User: What surface does this nanobody cover on its target, an HNH domain-containing protein?

Target: MSNSKKPRVKRGPPPKKPIRRNRYRDVLPELIRDFSARCAYSMQHQSRSGLLEVDHFDPRKKKDLIQNHDNLFPASRHCNGKKGDTWPNRGESTAGCRFLNPCKEMDYGEQIFEDPHTHELVGVTPAAKWHIRVCGLNADHLVQERLRRAKHWKTIRNRAIVVRRGIPHQAAQELVTNFQEEVELMIPEISPPPQS

Starting nanobody: EVQLLESGGGEVQPGGSLRLSCAASGFTFSSYAMSWYRQAPGKQREWVSTINAGGSTIYAESVKGRFTISRDNAKNTLYLQMSSLRAEDTAVYYCAALLYDPRTGKWYDYWGQGTLVTVKP

Expert: It covers a largely hydrophobic patch formed by the target's Phe113 and Val122 in strands, Val124 and Thr125 in a loop, and Pro126 in a helix, along with the charged Asp107, Glu110, Asp115 and Lys129. All structures and outcomes here come from computation, not experiment. Numbering is sequential along each chain.

User: What do the nanobody mutations D101R and W107Q do?

Expert: This variant ranks far worse than its parent, the best design so far. In CDR3, Trp107 packs against target Phe113 and Val122 and hydrogen-bonds to Asp115, while binder Asp101 has no steady contact. Losing the large ring is a plausible cause, but no reliable pose emerges to show new contacts.

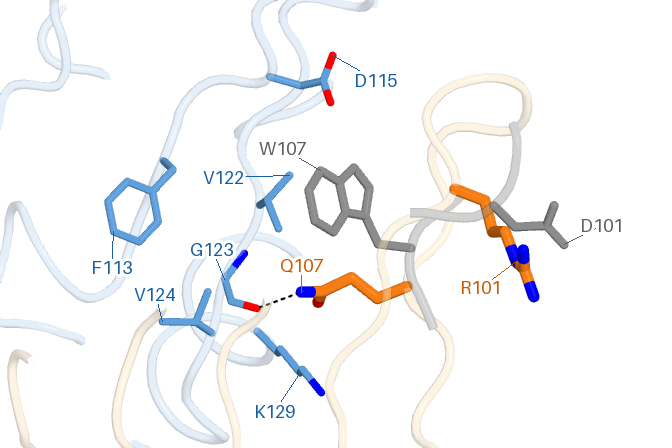
W107Q and D101R near target Phe113, Asp115 and Val122, with old side chains gray, new ones orange and target residues blue. Throughout, dashed lines are the polar contacts of just the one model drawn; the text follows the consensus of the predictions, so the two can differ.

User: What about T57W with L98F?

Expert: They are predicted to weaken binding greatly. Leu98 in CDR3 rests against target Val124, whereas Thr57 in CDR2 has no stable partner. The variant cannot be placed confidently; either aromatic replacement may be too bulky.

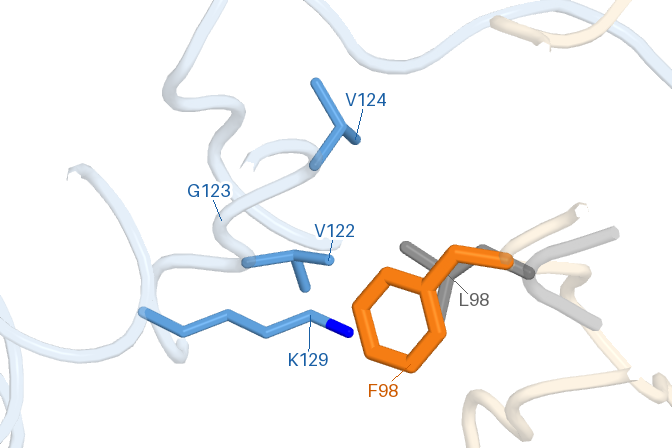
L98F beside target Val122 and Val124.

User: And W107L with D109Q?

Expert: A much weaker binder is expected, with no dependable pose. Leucine cannot reproduce tryptophan's hydrogen bond to target Asp115, and neutral glutamine cannot keep the salt bridge between CDR3's Asp109 and target Lys129.

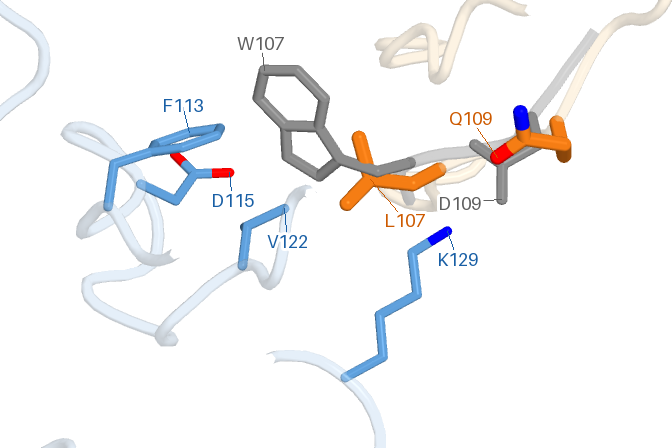
W107L and D109Q overlaid on the parent's pose, near target Phe113, Asp115 and Lys129.

User: How do G54K and L98R fare?

Expert: They rank far worse. Gly54 in CDR2 only grazes target Pro194, while arginine at 98 would bring a charge to the hydrophobic target Val124. That mismatch is an inference, since the variant's placement is uncertain.

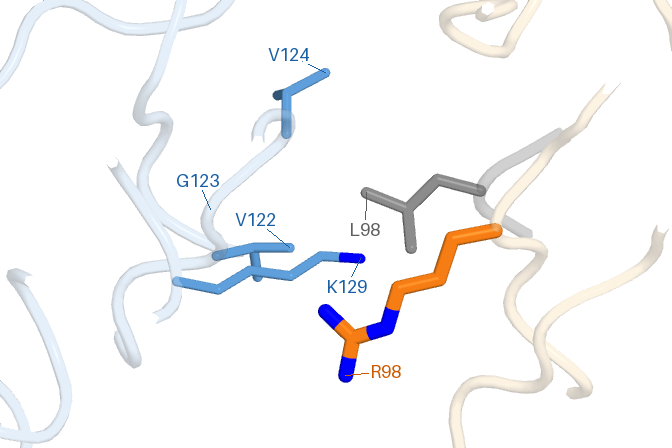
L98R laid onto the parent's pose, near target Val124 and Lys129.

User: What happens with W107D and D109E?

Expert: Binding is predicted to weaken sharply, and no convincing pose remains. Glutamate keeps the charge at 109 on a longer chain, but aspartate at 107 removes the ring and might repel target Asp115.

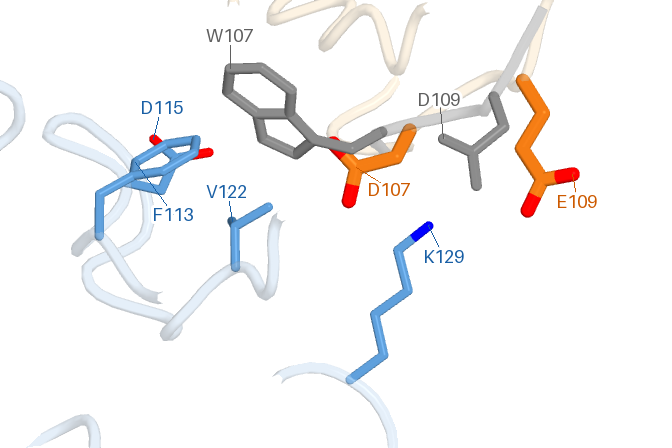
W107D and D109E on the parent's pose, with target Phe113, Asp115 and Lys129.

User: And I58V with Y100A?

Expert: This variant ranks worse. Ile58 in CDR2 packs against target Asp107, Glu110, Gln111 and Thr125; the shorter valine retains only Asp107, and the pose shifts. In CDR3, alanine loses Tyr100's faint touch on target Asp115. Either loss could contribute.

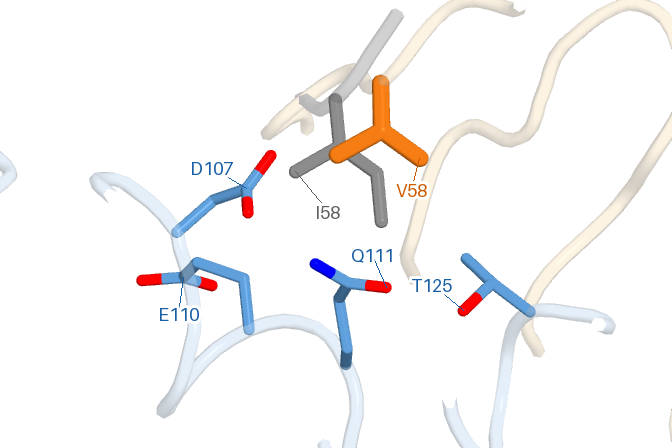
I58V among target Asp107, Glu110, Gln111 and Thr125.

User: What do G54I and L98I give?

Expert: The variant is expected to be a far weaker binder, and its position is unresolved. Isoleucine is hydrophobic like leucine but branches nearer the backbone, so it may fit target Val124 poorly. Replacing the flexible Gly54 could also strain CDR2.

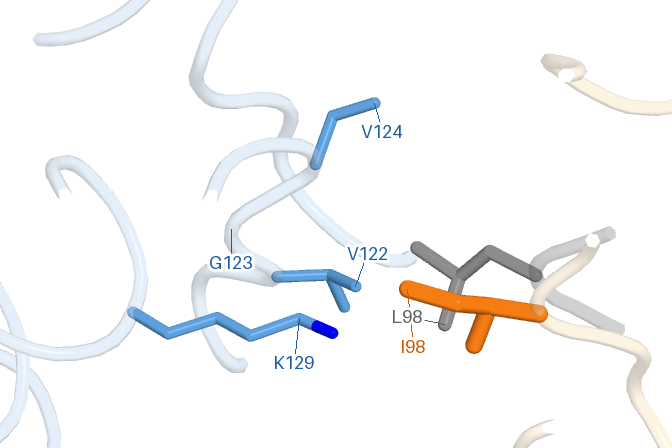
L98I superimposed on the parent's pose, beside target Val124.

User: How about Y59D with D109T?

Expert: The pair ranks far worse, without a trustworthy pose. Threonine cannot form the salt bridge to target Lys129. Tyr59 in CDR2 has no steady target contact, though it might support the nanobody's own structure.

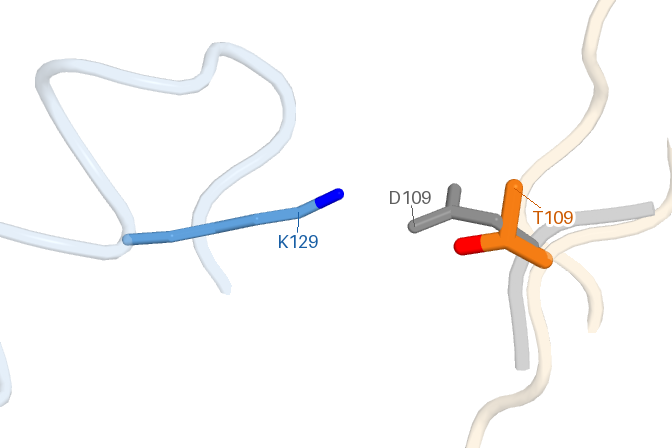
D109T near target Lys129.

User: And I58E with D109Q?

Expert: Together they are predicted to weaken binding greatly. Glutamate at 58 would sit beside the acidic target Asp107 and Glu110, while glutamine removes the charge facing target Lys129. Both look unfavorable, although the new contacts are unknown.

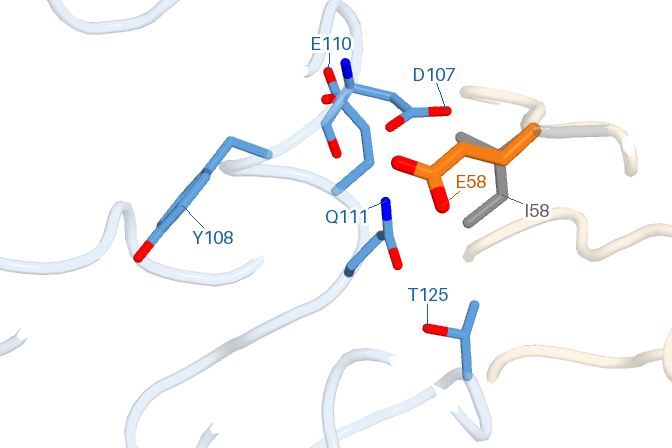
I58E on the parent's pose, near target Asp107 and Glu110.

User: What follows from T57Y and L98D?

Expert: A much weaker binder is expected. No clear pose emerges, but burying aspartate where leucine meets target Val124 would probably be costly. Tyrosine's effect at 57 cannot be separated out.

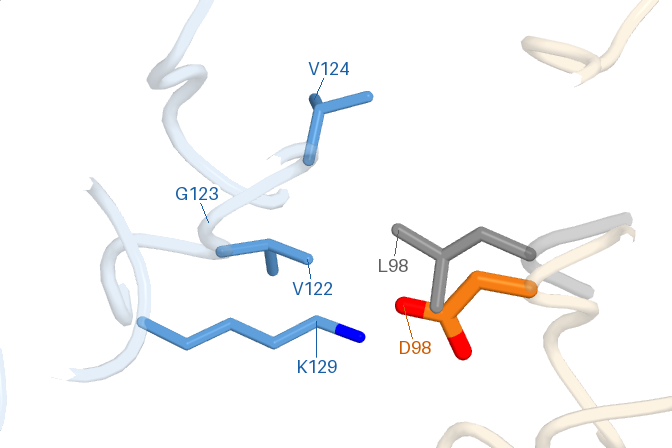
L98D overlaid on the parent's pose, next to target Val124.

User: What about Y32R with W107Q?

Expert: This ranks far worse and lacks a reliable pose. Tyr32 in CDR1 makes no steady contact. W107Q now fares badly with different companions, which suggests that losing the ring against target Phe113 and Val122 matters.

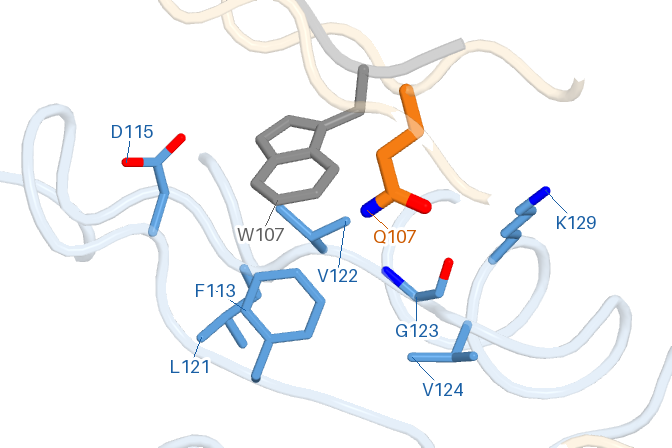
W107Q on the parent's pose, with target Phe113, Asp115 and Val122.

User: And N52S with T57S?

Expert: Binding is predicted to weaken sharply. Asn52 in CDR2 hydrogen-bonds to the backbone of target Glu110. Serine may be too short to reach, but the pose is uncertain and T57S could contribute.

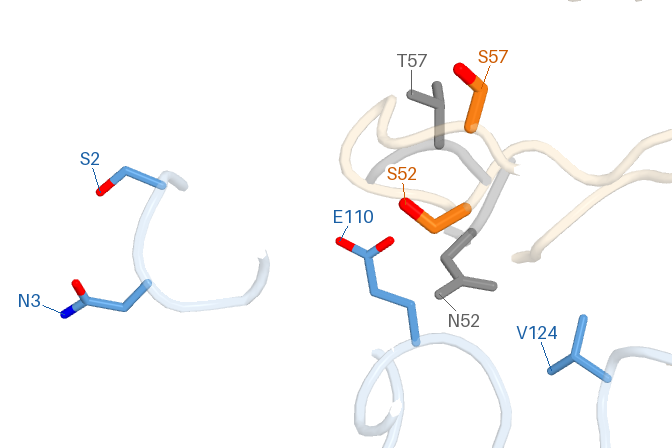
N52S and T57S with target Ser2, Asn3, Glu110 and Val124.

User: How do I58L and Y100F fare?

Expert: This variant ranks better and replaces the starting design as the parent. Leu58 keeps the packing against target Asp107, Glu110 and Gln111 but loses Thr125. Binder Phe100 brushes target Asp115, as tyrosine does. These contacts do not explain the gain.

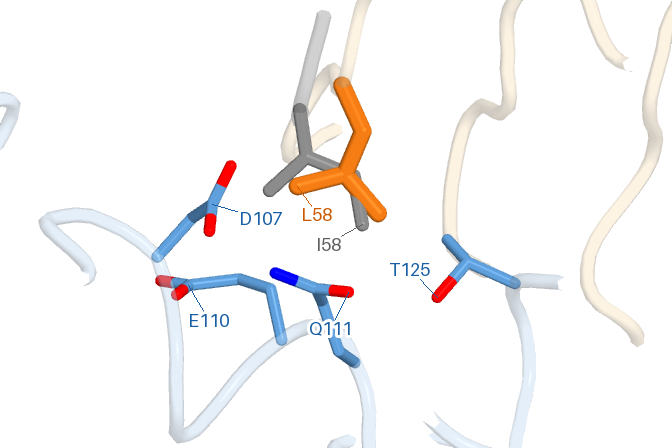
I58L beside target Asp107, Glu110, Gln111 and Thr125.

User: What do N52R and F100L do to that parent?

Expert: They rank far worse, so neither is kept. The nanobody adopts a different pose: Arg52 gives up the bond to target Glu110 for one to the backbone of Thr118, and lies against target Thr118, Glu120 and Val143. Binder Leu100 meets target Phe113 instead of grazing Asp115. Arginine may be too long for the original site.

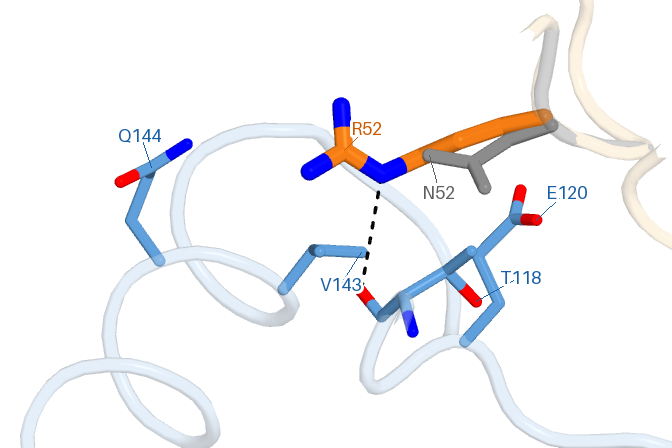
N52R near target Thr118, Glu120 and Val143, with the parent laid onto the new pose.

User: And A53Y with F100V?

Expert: They are predicted to strengthen binding, and both are kept. In CDR2, Ala53 has no steady contact, whereas Tyr53 packs against target Pro194. Binder Val100 loses the faint touch on target Asp115. Aromatic rings often pack well against proline, which may explain the gain, though neither mutation is tested alone.

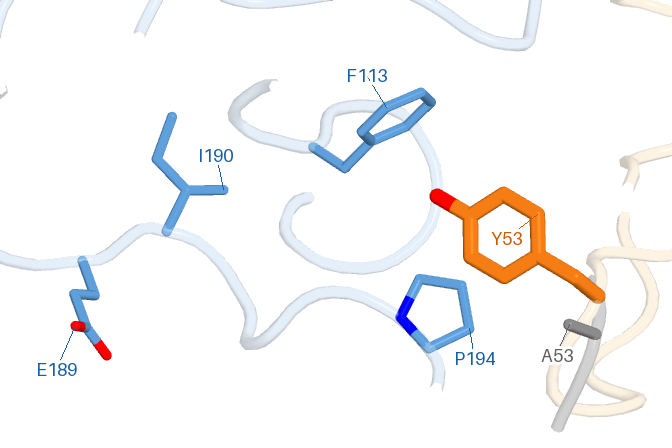
A53Y with target Phe113, Glu189, Ile190 and Pro194.

User: Which design ranks best overall?

Expert: The one carrying A53Y, I58L and Y100V ranks far better than the start and has a confidently predicted interface.

Its sequence: EVQLLESGGGEVQPGGSLRLSCAASGFTFSSYAMSWYRQAPGKQREWVSTINYGGSTLYAESVKGRFTISRDNAKNTLYLQMSSLRAEDTAVYYCAALLVDPRTGKWYDYWGQGTLVTVKP

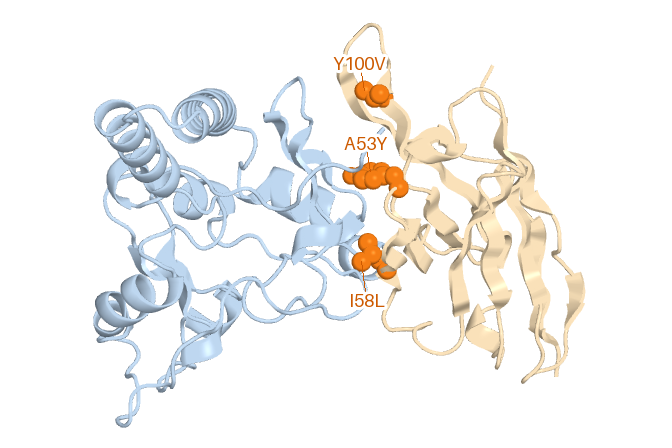
The final complex, with the target pale blue, the binder pale orange and side chains differing from the start as orange spheres.

User: What does this target want from a binder?

Expert: In CDR3, the predictions favor a large ring with a hydrogen-bond donor, Trp107, for target Phe113, Val122 and Asp115; hydrophobic Leu98 for target Val124; and acidic Asp109 for target Lys129.

In CDR2, they favor polar Asn52 and Ser56 hydrogen-bonding to target Glu110, aliphatic Leu58 against target Asp107, Glu110 and Gln111, and aromatic Tyr53 on target Pro194. Binder Thr57 adds a backbone hydrogen bond with target Lys5. Framework Tyr37 and Trp47 cover target Pro126, and framework Gln44 meets target Gly91. Binder position 100 seems to need no steady contact.

Because the mutations come in pairs, individual effects remain inferences. Still, the predictions disfavor shrinking binder position 107, neutralizing 109, putting a shorter or acidic side chain at 58, and replacing Asn52 or Leu98, even with similar residues.